Q: The target is MAB_3451c, a UPF0145 protein from Mycobacteroides abscessus, and the binder is an antibody Fv.

Target sequence: MIIVTSNDIPGYKIAAVFGEVFGLTVRSRHIGSNLAASFKSIAGGELKGITQLLHESRREALARLAAEAEARGANAVVAFRFETTEYANTGVEVCAYGTAVGIQPIQ

Starting Fv: VH: QITLKESGPTLVKPTQTLTLTCSFSGFSLSTSPARFGWIRQPPGKALEWLALISRFDNKMHTTSLKTRLTISKDTSKNQVVLTMTNMDPVDTATYYCARTRLIDSGIYPVADIWGQGTTVTVSS VL: ELVLTQPPSVSAAPGQKVTISCSGSSSNTGKQPVSWYQQLPGTAPKLLIYDNNKRPSGIPDRFSGSKSGTSATLGITGLQTGDEADYYCGTYDFSTWLNVFGGGTELTVL

Where does the antibody sit?

A: It covers the end of a target helix, A67 to R72, the following loop at G73, and neighboring strands that include I2, Y12, A16 and G102 to P105. Antibody residues are marked HC for heavy chain or LC for light chain, numbered sequentially along each chain rather than by an antibody scheme. Every structure and outcome here is computed, and nothing is measured.

Q: The starting design is the incumbent, the one to beat. How does HC S105T compare?

A: Predicted affinity is about the same, so the incumbent stays. In CDR-H3, serine and threonine both only graze target M1 and I2, and the added methyl group seems to find little to do.

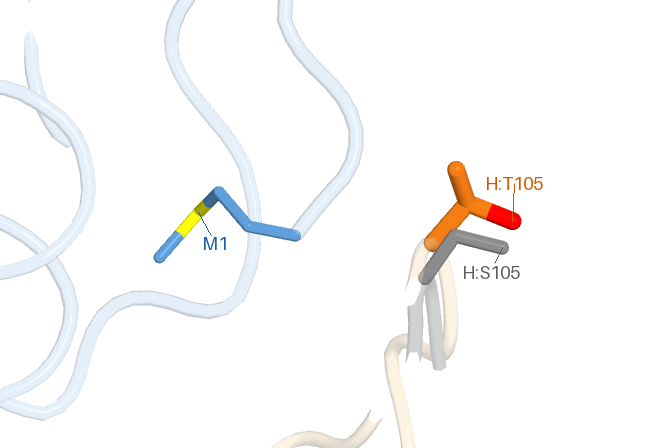
HC S105T near target M1, with the old side chain gray, the new one orange and the target blue. Throughout, dashed lines are the polar contacts of just the one model drawn; the description keeps to bonds found in a majority of the models.

Q: What about HC N58D?

A: Predicted affinity increases, and this candidate becomes the incumbent. The CDR-H2 asparagine only brushes target A71 and R72, whereas aspartate forms a salt bridge with R72. The two side chains are nearly the same size, so the gain probably comes from placing a negative charge beside the arginine.

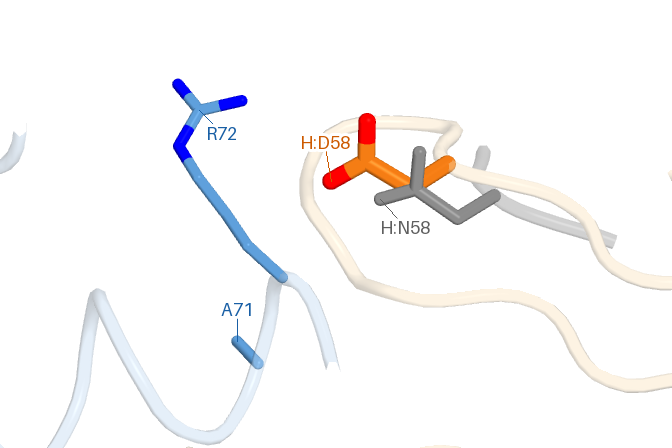
HC N58D with target A71 and R72.

Q: With that aspartate in place, what does HC R55K + HC G106P do?

A: It scores below the incumbent and is dropped. In CDR-H2, lysine rests against target A71, which arginine only skimmed. In CDR-H3, proline keeps glycine's backbone hydrogen bond with target M1, but neighboring HC S105 loses its own. Proline may restrict the loop unhelpfully, though the two mutations cannot be judged separately.

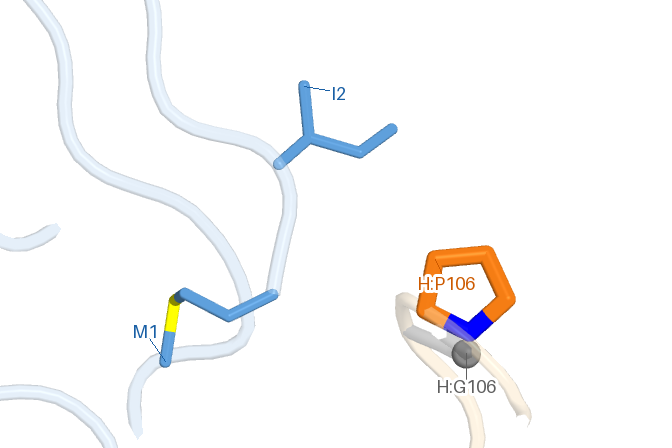
HC G106P with target M1 and I2.

Q: And HC I107W?

A: Predicted affinity is lower. This CDR-H3 isoleucine nestles among target I2, Y12, N75 and I103. Tryptophan keeps the backbone hydrogen bond to N75, adds a hydrogen bond to Y12 and reaches P105, but gives up the packing against N75 and I103. This largely hydrophobic patch appears to suit a compact, branched side chain better than a broad ring.

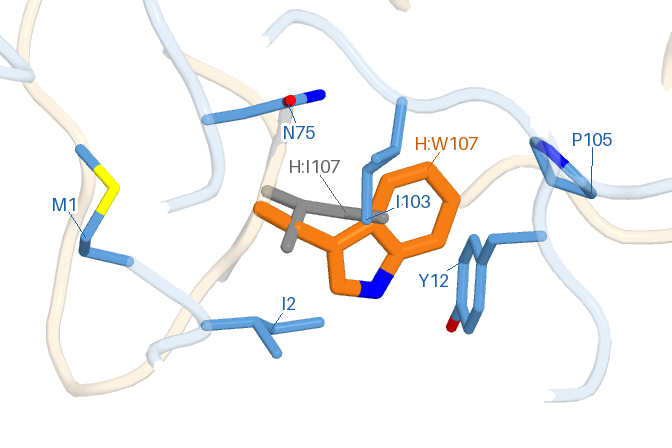
HC I107W among target M1, I2, Y12, N75, I103 and P105.

Q: How does HC D104G + LC W97F fare?

A: By the model it is more likely to bind, and both mutations are carried forward. In CDR-L3, tryptophan lies against target A15, A16 and G102, while phenylalanine meets A16 and F18. Elsewhere, HC Y108 gains a hydrogen bond to the backbone of target I103. HC position 104, in CDR-H3, has no lasting target contact as either residue. The smaller ring may fit better, or glycine may let its loop relax; neither can take the credit alone.

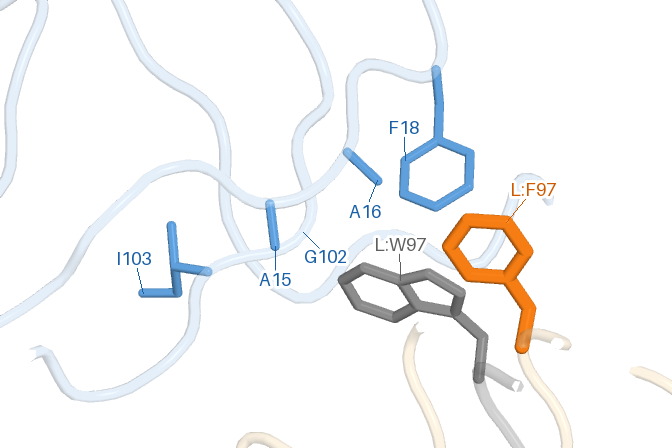
LC W97F with target A15, A16, F18, G102 and I103.

Q: What happens with HC R101L + HC Y108Q?

A: Predicted affinity decreases sharply. Both positions are in CDR-H3. Leucine cannot reproduce arginine's salt bridge with target E70, and glutamine loses tyrosine's hydrogen bond to the target I103 backbone. The bridge from HC D58 to target R72 disappears too. These polar links probably matter, although the cost cannot be divided between the mutations.

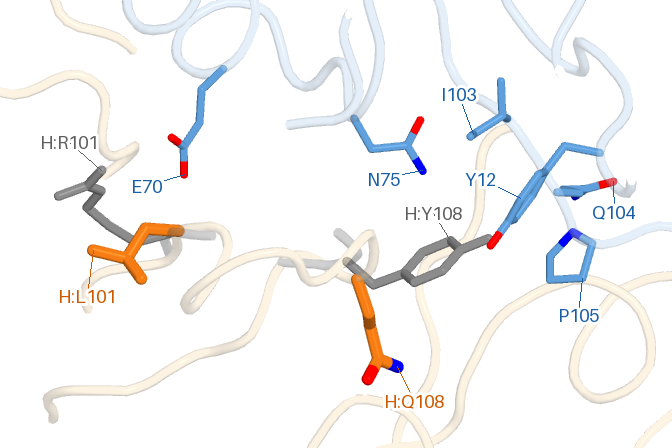
HC R101L + HC Y108Q with target Y12, E70, N75, I103, Q104 and P105.

Q: In the same loop, what about HC P109W?

A: This candidate scores far below the incumbent. Proline has no consistent target contact, and tryptophan reaches target E70 and G73. However, HC L102 loses its packing with target M1, while HC I107 and HC Y108 lose their holds on target I103. Proline may shape the loop for its neighbors, or the large ring may crowd them out of position.

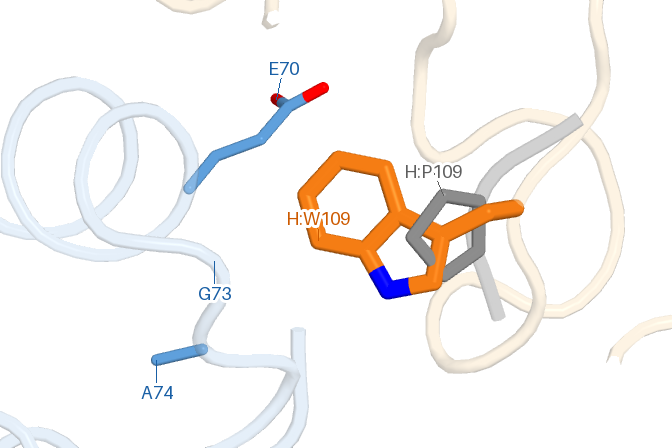
HC P109W with target E70, G73 and A74.

Q: How does LC F97L compare?

A: Predicted affinity is higher, making this the new incumbent. Leucine keeps phenylalanine's contact with target F18 and gives up A16. Hydrogen bonds appear elsewhere: LC N28 to target K13, LC Q32 to target Q104, and LC Y92 to the backbone of target G73. A smaller side chain plausibly lets the light chain settle where these bonds can form.

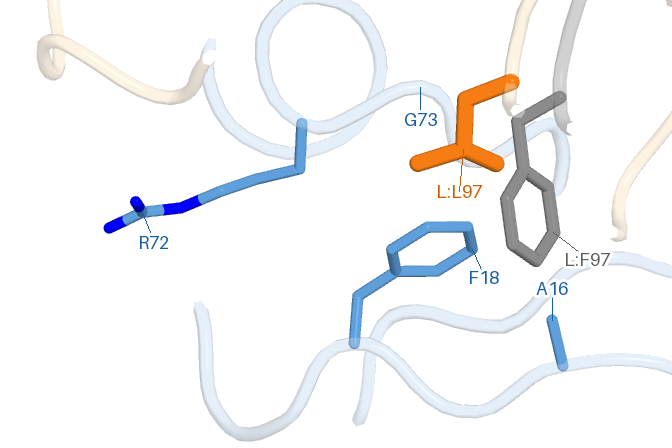
LC F97L with target A16, F18, R72 and G73.

Q: What does LC Y92W do?

A: It makes the antibody less likely to bind, by the model. The CDR-L3 tyrosine's hydrogen bond to target G73 is lost, and tryptophan finds no stable contact in its place. The bonds from LC N28 and LC Q32 also vanish, suggesting that these light-chain contacts depend on one another.

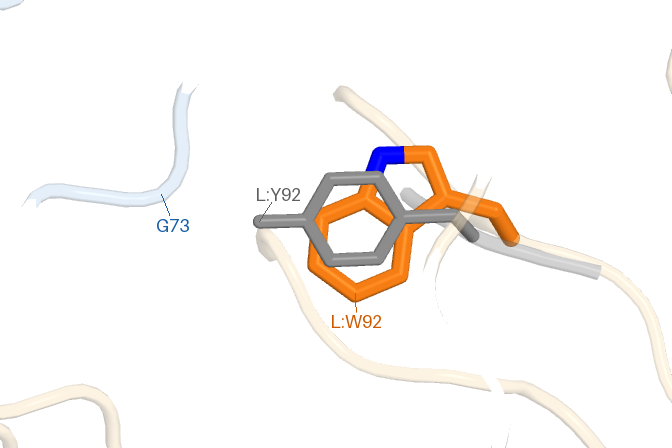
LC Y92W near target G73.

Q: And HC F56Y?

A: It scores about level with the incumbent, which is retained. Either ring at this CDR-H2 position lies against target E68, A71 and R72. The helix surface apparently accepts the extra hydroxyl without making use of it.

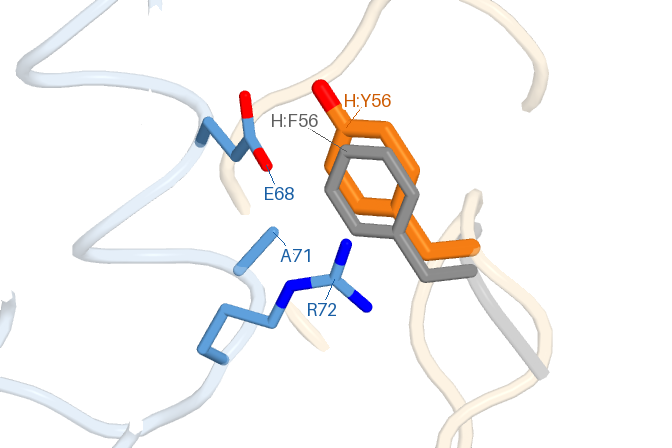
HC F56Y with target E68, A71 and R72.

Q: What is the outcome for LC L97Y?

A: Predicted affinity decreases. Tyrosine touches target A16 as well as F18, but LC F94 loses its packing against target A16 and N75. Target K13 also loses its hydrogen bond from LC N28 and ends up near LC K31, another positive charge. This fits the idea that aromatic bulk here hinders the seating of the surrounding loops.

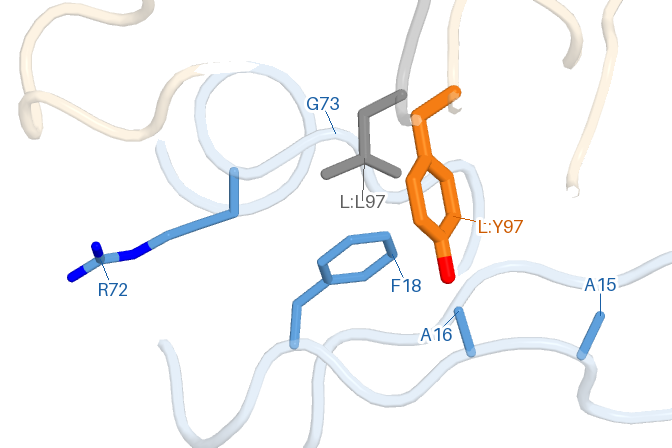
LC L97Y with target A15, A16, F18, R72 and G73.

Q: How about HC R35Y + HC D58E?

A: Predicted affinity is far lower. In the incumbent, HC R35 of CDR-H1 lies against target A71 and G73, and HC D58 pairs with target R72. The model cannot place the mutated antibody reliably, so there are no new contacts to explain the result. Glutamate keeps its predecessor's charge with a longer reach, while tyrosine changes both charge and shape, but either could contribute.

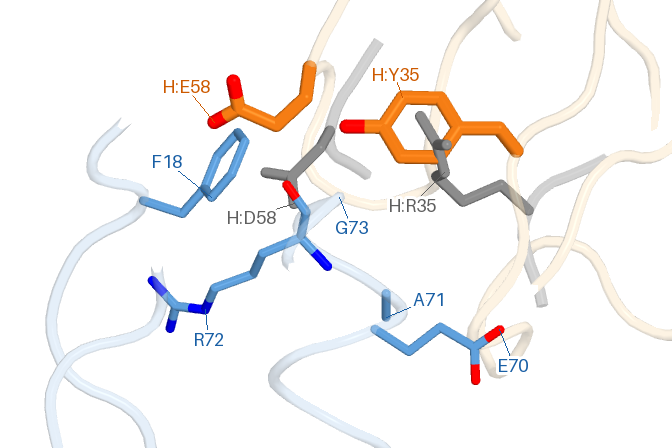
HC R35Y + HC D58E with target F18, E70, A71, R72 and G73.

Q: What comes of LC N28F + LC Y92F?

A: The pair scores below the incumbent. The CDR-L1 asparagine hydrogen-bonds to target K13 and the tyrosine to target G73, whereas neither phenylalanine keeps a dependable contact. LC Q32 also lets go of target Q104. Removing the polar groups is the likely cost, though each mutation's share is unknown.

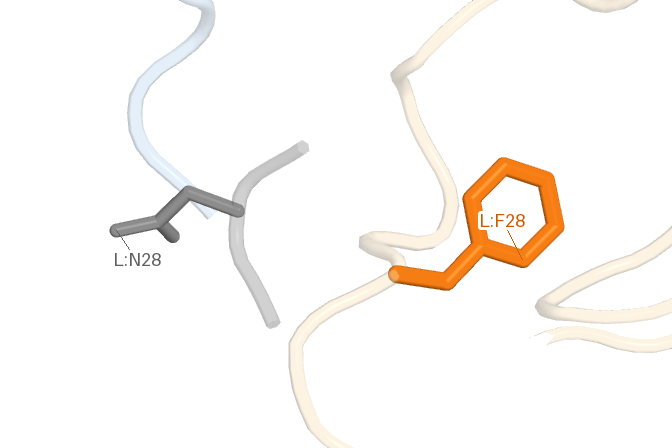
LC N28F, with the old binder overlaid on the new pose and no target residue near enough to draw.

Q: What about HC R35N?

A: By the model, this candidate is much less likely to bind. Its position on the target is uncertain, so asparagine's contacts cannot be read. Here HC D58 is untouched, showing that replacing the arginine can be enough for a large predicted loss. Its long reach to target A71 and G73, or its charge, may be something neither asparagine nor tyrosine supplies.

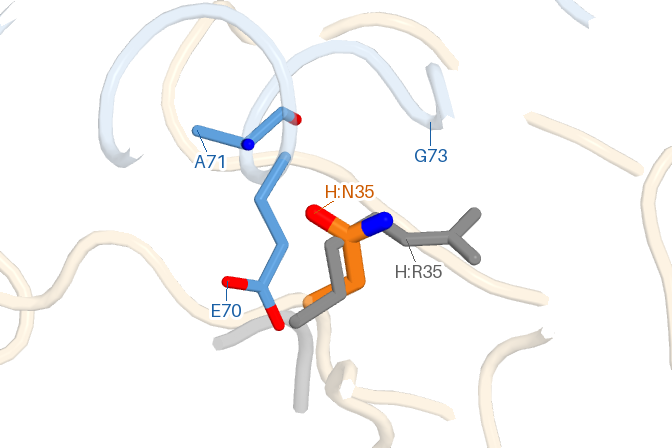
HC R35N with target E70, A71 and G73.

Q: How does LC Y92T do?

A: Predicted affinity is lower. Threonine has a hydroxyl, but makes no persistent target contact, and the bond to target G73 goes, along with that from LC N28 to target K13. Taken with tryptophan and phenylalanine, this suggests the position needs a hydroxyl held out at tyrosine's length.

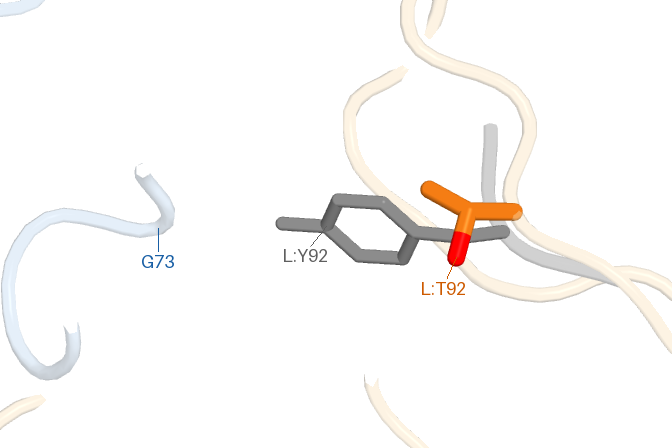
LC Y92T near target G73.

Q: And HC L102K?

A: Predicted affinity decreases. Like leucine, lysine at this CDR-H3 position touches target M1 and E70 and keeps the backbone hydrogen bond to E70, but no salt bridge forms. Its own contacts therefore do not explain the drop. HC I107 loses its backbone hydrogen bond to target N75, which may reflect a disturbed loop.

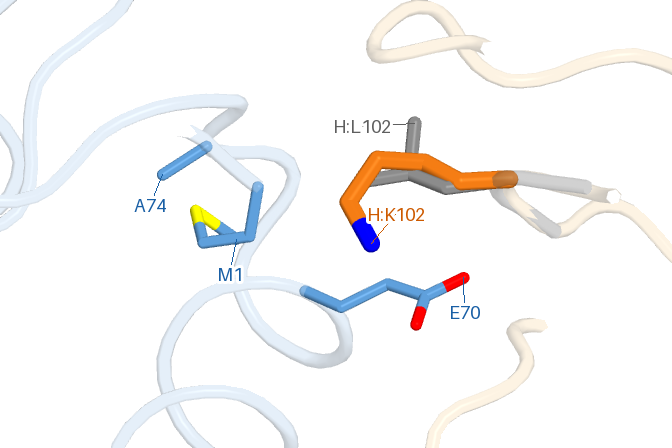
HC L102K with target M1, E70 and A74.

Q: What does HC F56D do?

A: It scores far below the incumbent. The ring's contacts with target E68, A71 and R72 are lost, and the antibody shifts, leaving aspartate only glancing against target H55. The HC D58 salt bridge and the hydrogen bonds from HC P33 and LC N28 go too. Aspartate lacks the flat surface shared by phenylalanine and tyrosine, and target E68 may repel it.

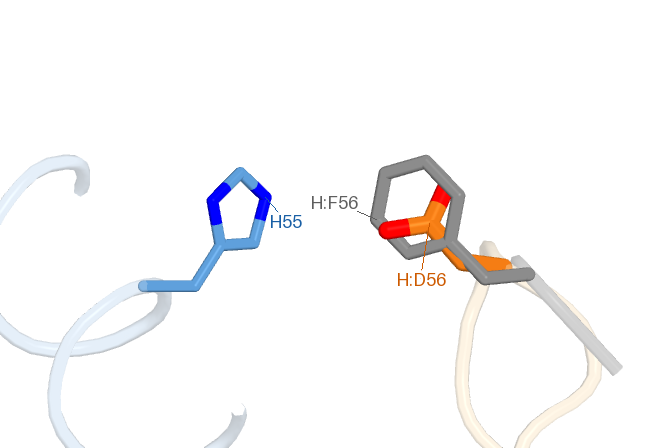
HC F56D near target H55, with the old binder overlaid on the new pose.

Q: Which design is best overall?

A: It is the incumbent carrying HC N58D + HC D104G + LC W97L, with the leucine reached by way of phenylalanine. Its predicted affinity is far higher than the starting design's, and its interface is modelled with confidence.

Final Fv: VH: QITLKESGPTLVKPTQTLTLTCSFSGFSLSTSPARFGWIRQPPGKALEWLALISRFDDKMHTTSLKTRLTISKDTSKNQVVLTMTNMDPVDTATYYCARTRLIGSGIYPVADIWGQGTTVTVSS VL: ELVLTQPPSVSAAPGQKVTISCSGSSSNTGKQPVSWYQQLPGTAPKLLIYDNNKRPSGIPDRFSGSKSGTSATLGITGLQTGDEADYYCGTYDFSTLLNVFGGGTELTVL

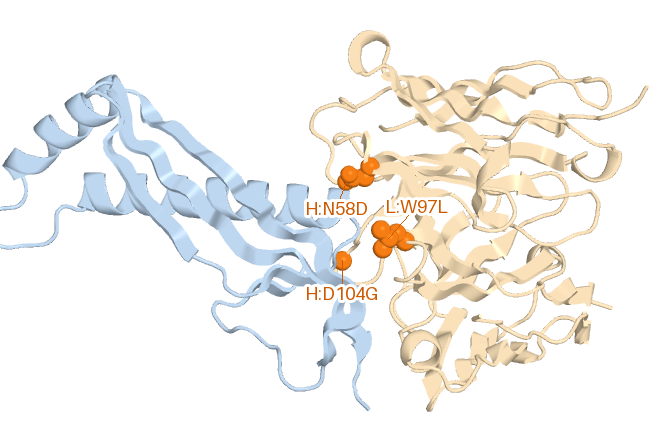
The final complex, with the target pale blue, the binder pale orange and side chains that differ from the start as orange spheres.

Q: So what does this target want from a binder?

A: Along the helix, the predictions favor matched charges around an aromatic ring: HC D58 opposite target R72, HC R101 opposite target E70, and phenylalanine or tyrosine at HC 56. They also favor keeping HC R35 where the helix runs into the loop.

On the strands, they favor moderately sized hydrophobic side chains, with HC I107 among target I2, Y12 and I103, and LC L97 against target F18. Hydrogen bonds complete the modelled interface, notably from LC Y92 to target G73. Those from LC N28 and HC Y108 look useful too, although both residues are changed only in paired mutations, as is HC 104.

The predictions argue against aromatic bulk at HC 107, HC 109 and LC 97, aspartate at HC 56, lysine at HC 102, and replacing the tyrosine at LC 92. They tend to favor a side chain that leaves its neighbors well placed over one that gains contacts at their expense.